Scientist: The target is a PPC domain-containing protein from Bacillota, with this sequence: MQRLFFTISATESEIISCKDSYLQKQFDKYTFQSYDDYIVKNIKYDHFRAARSICAAAKGGTMEYRRFDNTIIARIDKGEEILEQVKAIALQENIKLASVQALGAVNHFIAGVFKTDEKKYYSNTFDGSFEIVSLTGTINTMNDEFYCHLHMSAGDDKGHVFGGHLNEATVSATCEMVIQIIGGKVDRYFDEEIGLNLFRF

The starting nanobody, numbered sequentially along its chain, is: EVQLVESGGGLVQPGGSLRLSCAASGRTSRINNMGWFRQAPGQEREFVALIGWSGGKTDYSDSAKGRFTISRDNAKNTVYLQMNSLKPEDTGVYFCAAMLEYQPNFGYWGQGTQVTVSS

Modelled complex:
């Protein structure tokens, strides 16, 4: 395991080219199985989760992107999950702060609303045929780790629009995404009065 | 689903120390942040400490800074709160909480463990 699991921070290009079926087999074997697999991988688990996101984007999916200075243009493909692809791009490009916009089509998403008087999040699952009317959000950090905050609205074949804070979304045809990288870093902290993770300046 | 179980509460004199534990079980693979909160009788629940998935970065309330230390043992899937220099105002029920990746706040909570600081 350790000898086949290169230092992710030093060899991220090796991870992005993870057409290596052996690494993917080892990764798949340990990431979904059990609590015992978690224990065995604990020393490398943070890097292993990062490598899995990058590997899934390169090996199992067909997502492609290109970087133009501080702008990324990405195509997320049918069957791919949008937040996992945002994470894969952010980890590959070492993005600490960015804005995200997208449009496309999804056949499954989970979105909801935080009720401030209850300090409770309510979500709904949507399955069907939907057009992404808007997808907007930010990439930043919390405790110096990747944090992404996306809202999405999507319309059905009768013009009804549903949305909120996005938990997951599965692309049904294509998703066109723009990521604008911002220099610097804005970390988040949990604010007990509001009950949410706010920007810390 | 995720289950959180706290332990280690009790009665202690002012200036004393306690170590709280929170064991997570169930579908824990998506847990991003874990934290400790407390609630005194008649008071709202307040934030105490938070630790990230990697275990290296922490955040504390002003009342906890310098006295409390949050840590985690990923091998045991357990989070700890070391409380030193305890004061009567630290009395309350201490709750463990977990935040999943992509969720906007803490969605899972333990049942709590009582901490009483009195002479």
């Amino acid at each position: 395991m350790q000898r086949l699991f290169f230092t992710i921070s030093a060899t991220e290009s090796e991870i992005i080219s993870c057409k290596d079926s052996y690494l993917q087999k080892q990764f798949d074997k340990y990431t979904f199985q059990s609590y015992d697999d978690y224990i065995v991988k604990n020393i490398k688990y943070d890097h292993f989760r990062a490598a899995r996101s990058i590997c899934a984007a390169a090996k199992g999916g067909t997502m492609e992107y290109r970087r133009f200075d501080n702008t990324i243009i990405a195509r997320i493909d049918k069957g791919e999950e949008i937040l996992e692809q945002v994470k894969a791009i952010a980890l590959q490009e070492n993005i600490k702060l960015a804005s995200v916009q997208a449009l496309g089509a999804v056949n499954h998403f989970i979105a909801g609303v935080f009720k401030t008087d209850e300090k409770k999040y309510y979500s709904n699952t949507f399955d069907g045929s939907f057009e992404i009317v808007s997808l907007t959000g930010t990439i930043n950090t919390m405790n110096d780790e990747f944090y992404c905050h996306l809202h999405m609205s999507a319309g059905d074949d009768k013009g009804h629009v549903f949305g909120g804070h996005l938990n997951e979304a599965t692309v049904s045809a294509t998703c066109e995404m723009v990521i604008q990288i911002i220099g610097g870093k804005v970390d988040r902290y949990f604010d007990e009065e509001i009950g949410l993770n706010l920007f810390r300046f | 689903e995720v289950q959180l179980v706290e332990s280690g509460g009790g009665l202690v004199q002012p200036g004393g120390s306690l170590r709280l534990s929170c064991a997570a079980s169930g579908r824990t693979s998506r847990i991003n942040n874990m934290g400790w909160f407390r609630q005194a009788p008649g008071q709202e629940r307040e934030f105490v400490a938070l630790i990230g998935w990697s275990g290296g970065k922490t955040d504390y309330s002003d009342s906890a800074k310098g006295r409390f230390t949050i840590s985690r043992d990923n091998a045991k899937n357990t989070v700890y709160l070391q409380m030193n220099s305890l004061k009567p105002e630290d009395t309350g029920v201490y709750f463990c909480a977990a935040m999943l990746e992509y969720q906007p706040n803490f969605g899972y909570w333990g049942q709590g463990t009582q901490v009483t600081v009195s002479s």

Colleague: All structures and effects on binding here are a model's predictions, presumably reasonable guesses, and none is measured.

Scientist: I'm deciding whether to order W53H/Y102H. Is it predicted to bind better or worse than the starting design?

Colleague: Worse. In the binder's CDR2, His53 keeps a backbone hydrogen bond to target Glu145 but loses tryptophan's packing against target Tyr45, Asp46 and Arg49. In CDR3, His102 gains hydrogen bonds to target Asn167 but gives up tyrosine's contacts with target Glu84 and Cys148. Smaller rings may cover these surfaces less well, though neither swap is isolated. The start remains the baseline.

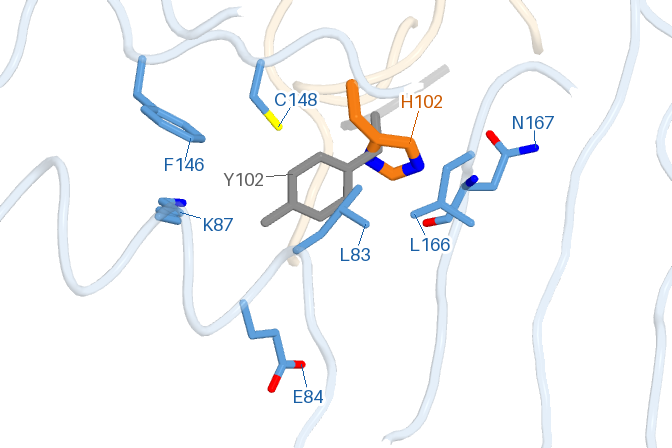
Y102H near target Leu83, Glu84, Cys148 and Asn167, with the old side chain gray, the new one orange and target residues blue. In every panel, a dashed line is a polar contact in that particular model; the discussion ignores those that don't recur across predictions.

Scientist: Does P104T do anything to predicted binding?

Colleague: Yes, it weakens it. The binder's Pro104, in CDR3, rests against target Tyr121 and His165. Threonine keeps His165 but trades Tyr121 for target Tyr147 and His149. Proline's ring may suit that aromatic surface while also holding the loop in shape.

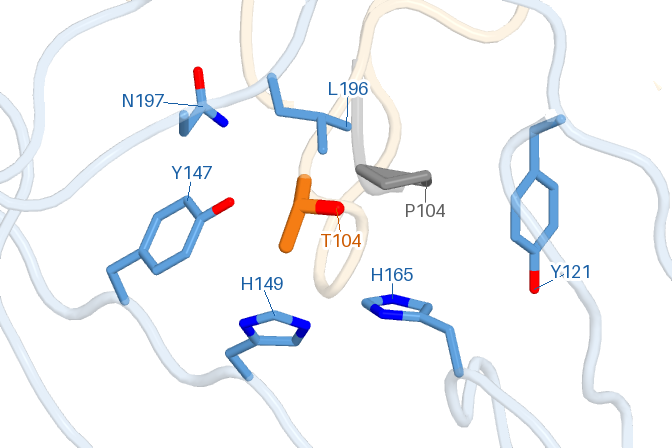
P104T with target Tyr121, Tyr147, His149 and His165.

Scientist: Is it true that R30D/G52R/T58L/Y102K would leave binding unaffected?

Colleague: No, predicted binding drops sharply, and no reliable pose emerges. Binder positions 30, 52 and 58 only graze the target in the baseline, whereas binder Tyr102 packs against target Leu83, Glu84 and Cys148. Losing that ring could hurt, as could crowding from arginine at 52, but the causes can't be separated.

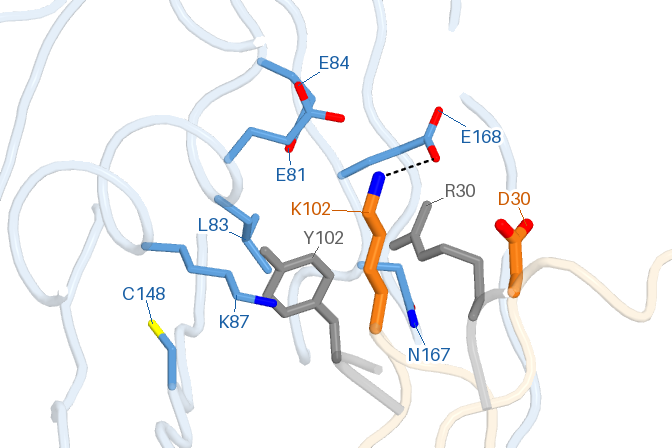
Y102K and R30D with target Glu81, Leu83, Glu84 and Cys148.

Scientist: What would you anticipate for S29T/W53Q/Q103Y/P104L?

Colleague: A predicted decline. Binder Ser29 and Gln103 make little contact, but this candidate also removes the rings of binder Trp53 and Pro104, which both lie against the target. That may be the cost, although the pose is too uncertain to show what the replacements do.

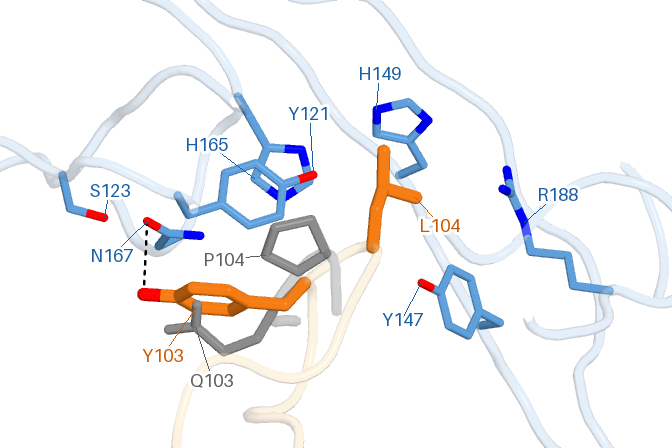
P104L and Q103Y with target Tyr121, Tyr147, His165 and Asn167.

Scientist: True or false: S54D/K57L/P104V/F106Y changes binding very little.

Colleague: False; modelled binding deteriorates badly, with no dependable pose. In the baseline, binder Ser54 hydrogen-bonds to target Glu145, and binder Lys57 forms a salt bridge with target Asp144. Adding an acid and removing a base plausibly suits that acidic stretch poorly. The binder's Pro104 goes too, and its Phe106 gains a hydroxyl beside target Phe190, so the blame may be shared.

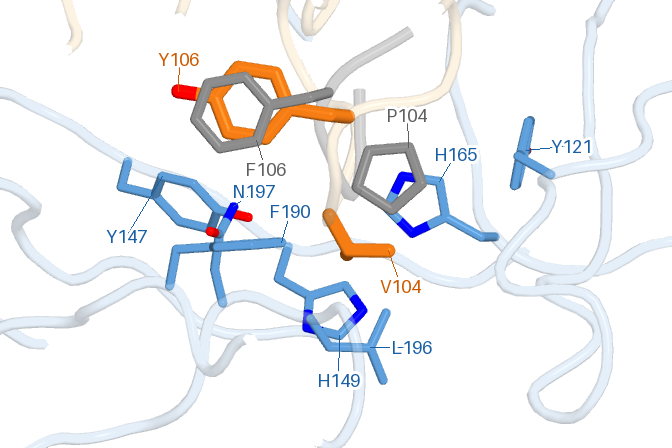
P104V and F106Y with target Tyr121, His165 and Phe190.

Scientist: Would you expect L50I/G52D to loosen the binder's hold?

Colleague: Yes, the predicted hold loosens greatly, and the binder can't be placed with confidence. Both CDR2 residues only brush the target in the baseline. Binder Gly52 lies near target Asn143 and Glu145, where aspartate might add both crowding and repulsion, though the isoleucine could contribute.

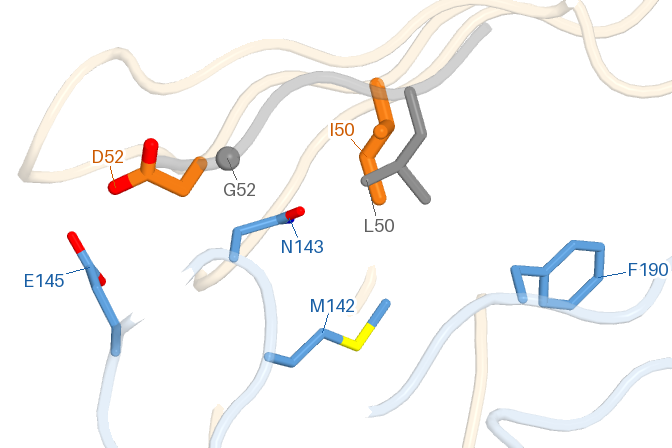
L50I and G52D with target Met142, Asn143, Glu145 and Phe190.

Scientist: Suppose I order Q103F/F106L. Better or worse than the baseline?

Colleague: Better; predicted binding improves. Binder Gln103 makes only glancing contact, while phenylalanine packs against target Tyr121, with backbone hydrogen bonds to target Tyr147 and Asn197. Binder Leu106 still meets target Phe190. The new aromatic contact is a plausible source of the gain, although contacts shift elsewhere too. Both swaps enter the baseline.

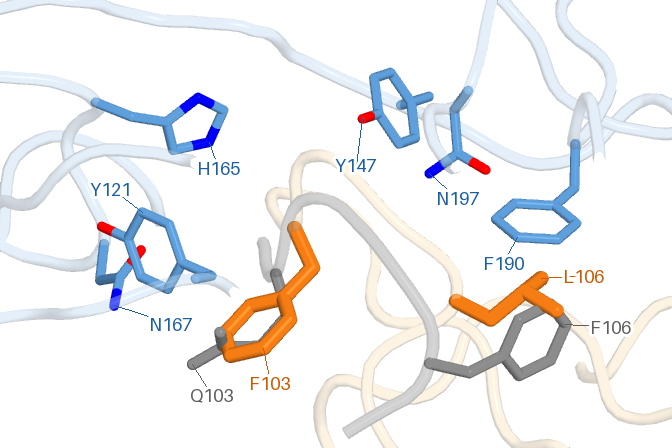
Q103F and F106L with target Tyr121, Tyr147, Phe190 and Asn197.

Scientist: Does N33V/G55Q/M99N/N105S affect binding at all?

Colleague: Yes, it's predicted to strengthen it. In CDR1, binder Val33 replaces hydrogen bonds to target Met142 and Asn143 with packing, and in CDR2, binder Gln55 adds packing against target Glu145. In CDR3, binder Asn99 exchanges contact with Met142 for a hydrogen bond to target Asn197, while binder Ser105 bonds to the backbone of target Gly195. No single swap can take the credit, and all four carry forward.

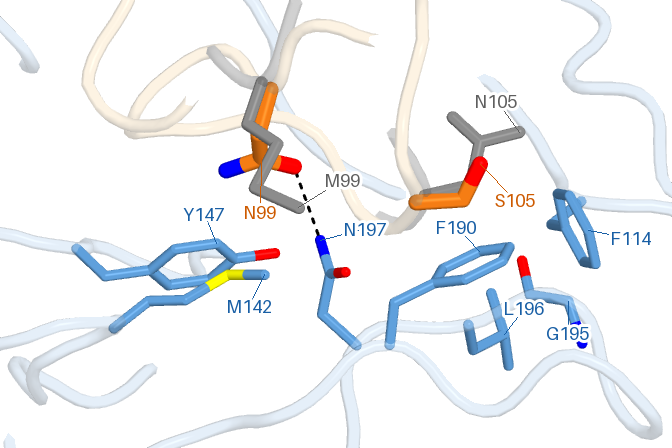
N105S and M99N with target Met142, Gly195 and Asn197.

Scientist: Is it true that N32G/L106V would make no difference to binding?

Colleague: No, computed binding falls steeply, leaving no trustworthy pose. Binder Asn32 lies against target Glu145 and hydrogen-bonds to the backbone of target Phe146, and glycine has no side chain to do either. Valine at binder position 106 may also be too short to reach target Phe190. Either could matter.

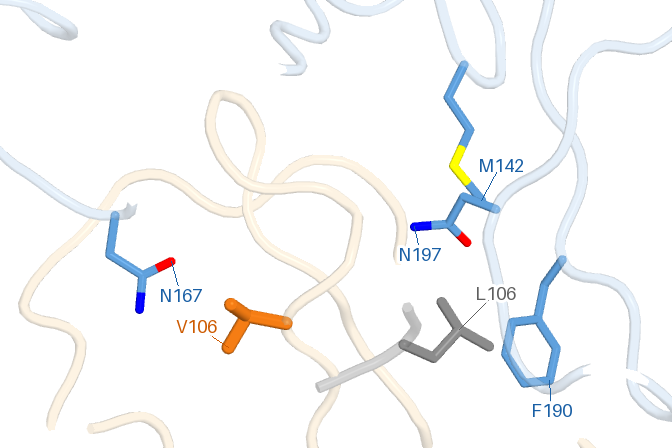
L106V laid onto the earlier design's pose, with target Met142, Phe190 and Asn197.

Scientist: What outcome would you anticipate from I51D?

Colleague: A large predicted decline. This CDR2 position hardly touches target Asn143 with either side chain, so direct contacts explain little. The pose shifts, and binder Val33 loses its packing against Asn143. This isoleucine usually points into a nanobody's core, so a charge there may unsettle the loop.

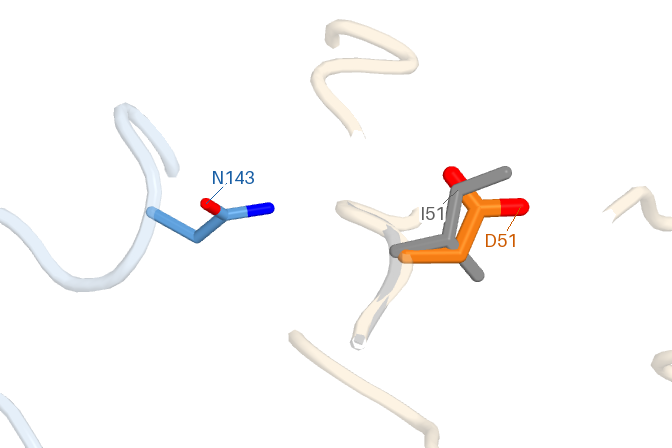
I51D near target Asn143, with the old binder laid onto the new pose.

Scientist: True or false: compared with the baseline, L106F changes binding very little.

Colleague: True, as modelled. Both side chains meet target Phe190, and phenylalanine's added contact with target Met142 brings no clear benefit. This reversal hints that Q103F drove the earlier paired gain, though the background has since changed. The binder keeps Leu106.

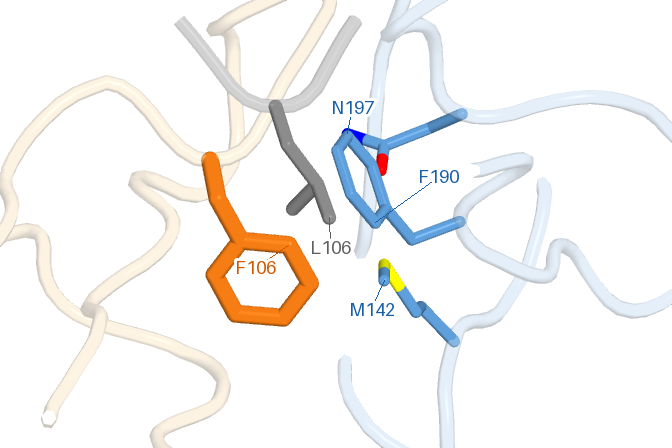
L106F with target Met142, Phe190 and Asn197.

Scientist: Would you expect K57Y/D59N to weaken the hold on the target?

Colleague: Yes, the predicted hold weakens. Binder Tyr57 keeps the backbone bond to target Asn143 and still touches target Asp144, but loses lysine's packing against Asn143. Binder Asn59 gains a hydrogen bond to Asn143. The swaps remove charges near target Asp144 and Arg200, which might matter, but neither forms a salt bridge in this baseline, so the contacts don't settle it.

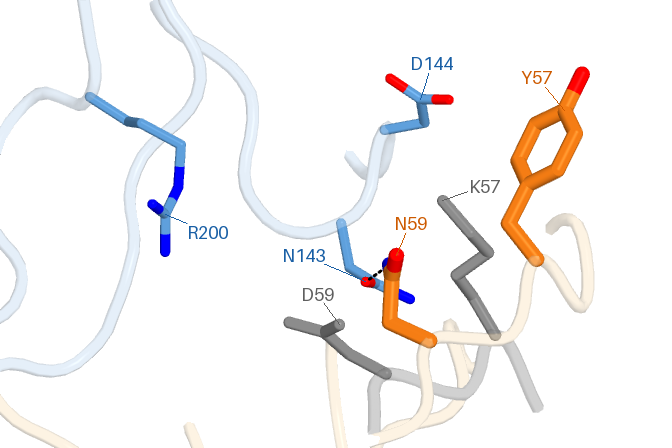
K57Y and D59N with target Asn143, Asp144 and Arg200.

Scientist: I'm considering ordering E101F. Does it come out better or worse than the baseline?

Colleague: Better, by prediction. Binder Glu101, in CDR3, forms a salt bridge with target Lys87. Phenylalanine gives that up but still packs against Lys87 and target Phe146, keeps the backbone bond with target Cys148, and adds packing against target Leu83 and Cys148. This largely nonpolar patch seems to prefer a hydrophobic side chain, and removing an acid near target Glu84 may help. The swap joins the baseline.

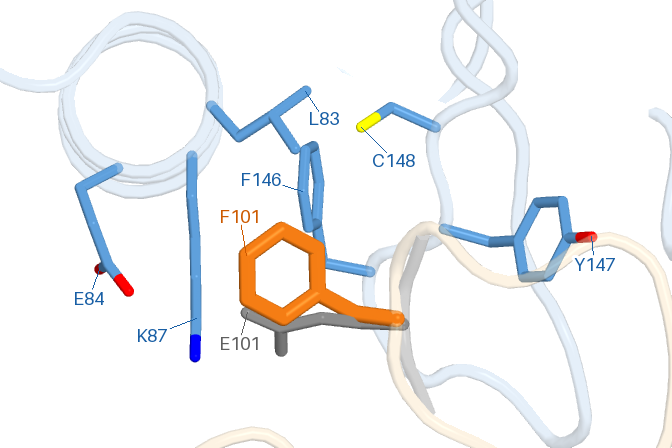
E101F with target Leu83, Glu84, Lys87, Phe146 and Cys148.

Scientist: Does V33W/W53R/N99Q/F103M do anything to binding?

Colleague: Yes, it weakens it in the prediction. Binder Trp33 keeps target Met142 but loses target Asn143, while the binder's Arg53, Gln99 and Met103 retain their predecessors' contacts. Farther off, the framework's Phe37 loses target Phe190 and Glu192, and its Arg45 loses a salt bridge with Glu192. The added bulk might tilt the binder, but no swap can be singled out.

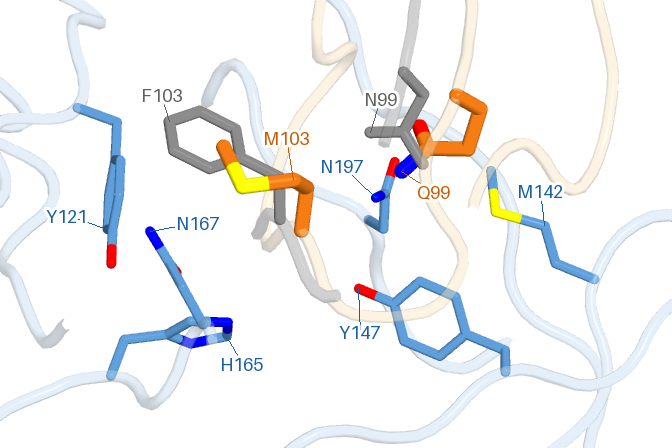
F103M and N99Q with target Tyr121, Met142, Tyr147 and Asn197.

Scientist: Is it true that F101L/S105F would leave binding where it is?

Colleague: No, predicted binding rises. Binder Phe105 trades serine's hydrogen bond to target Gly195 for packing against target Phe114, Tyr121 and Leu196, a natural setting for an aromatic ring. Binder Leu101 keeps only its contact with target Lys87, and binder Arg30 loses its salt bridges, while binder Tyr102 regains target Glu84. The new hydrophobic cluster may outweigh the losses, though neither swap is isolated. This candidate becomes the baseline.

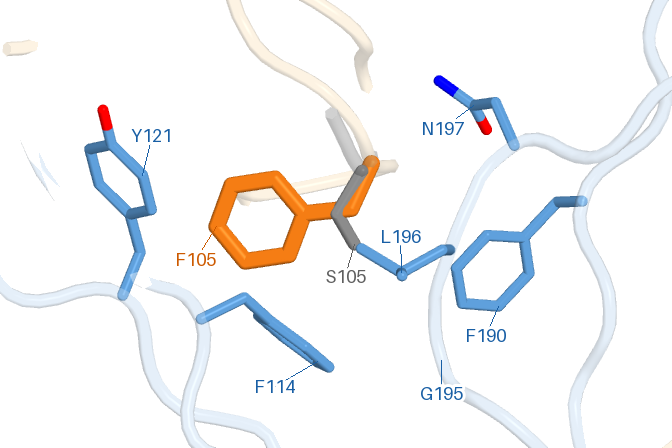
S105F with target Phe114, Tyr121, Gly195 and Leu196.

Scientist: And what would you anticipate from G52T?

Colleague: A severe predicted decline, with no credible pose. Binder Gly52 scarcely contacts target Asn143 and Glu145, yet this swap alone does the damage. The spot may have no room for a side chain, or CDR2 may need a backbone shape that glycine allows. Either fits the poor showing of the candidates with arginine or aspartate here.

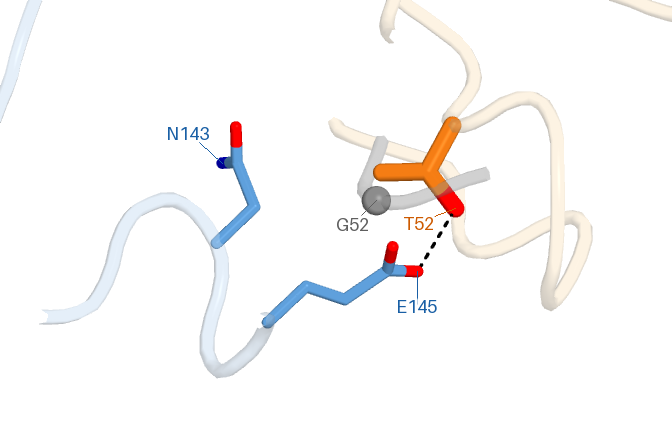
G52T with target Asn143 and Glu145.

Scientist: Which design comes out best overall?

Colleague: The one carrying N33V/G55Q/M99N/E101L/Q103F/N105F/F106L relative to the start. It's predicted to bind far better than the starting nanobody, with a confidently modelled interface. Its sequence is: EVQLVESGGGLVQPGGSLRLSCAASGRTSRINVMGWFRQAPGQEREFVALIGWSQGKTDYSDSAKGRFTISRDNAKNTVYLQMNSLKPEDTGVYFCAANLLYFPFLGYWGQGTQVTVSS

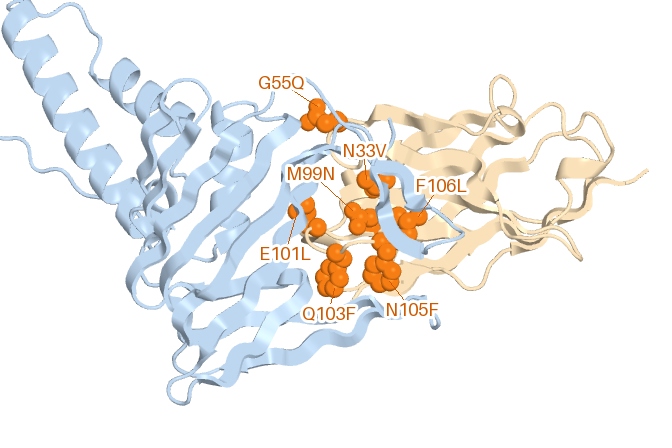
The whole final complex, with the target pale blue, the binder pale orange and side chains that differ from the start as orange spheres.

Scientist: So what does this target want from a binder?

Colleague: The predictions favor a largely hydrophobic CDR3. Binder Phe103, Pro104 and Phe105 gather around target Tyr121, with Phe105 also reaching target Phe114 and Leu196. Binder Tyr102 supplies a ring against target Leu83 and Cys148 and a hydrogen bond to target Glu84. Binder position 101 does better with phenylalanine than glutamate, and leucine serves in the best design. At binder position 106, leucine or phenylalanine suits target Phe190, which the framework's Phe37 and Trp109 also meet.

Along the target's stretch from Met142 to Phe146, the favored design combines a compact Val33 with hydrogen bonds from its Asn32, Ser54 and CDR2 backbone. At the edges, binder Arg45 pairs with target Glu192, and binder Asp59 with target Arg200.

The clearest things to avoid in the binder, each predicted to hurt on its own, are threonine in place of Gly52 or Pro104 and aspartate in place of Ile51. Other replacements at 52 and 104, losing Asn32, Trp53, Lys57 or Tyr102, and adding acids near target Glu145 also look unfavorable, though that evidence comes only from combined swaps.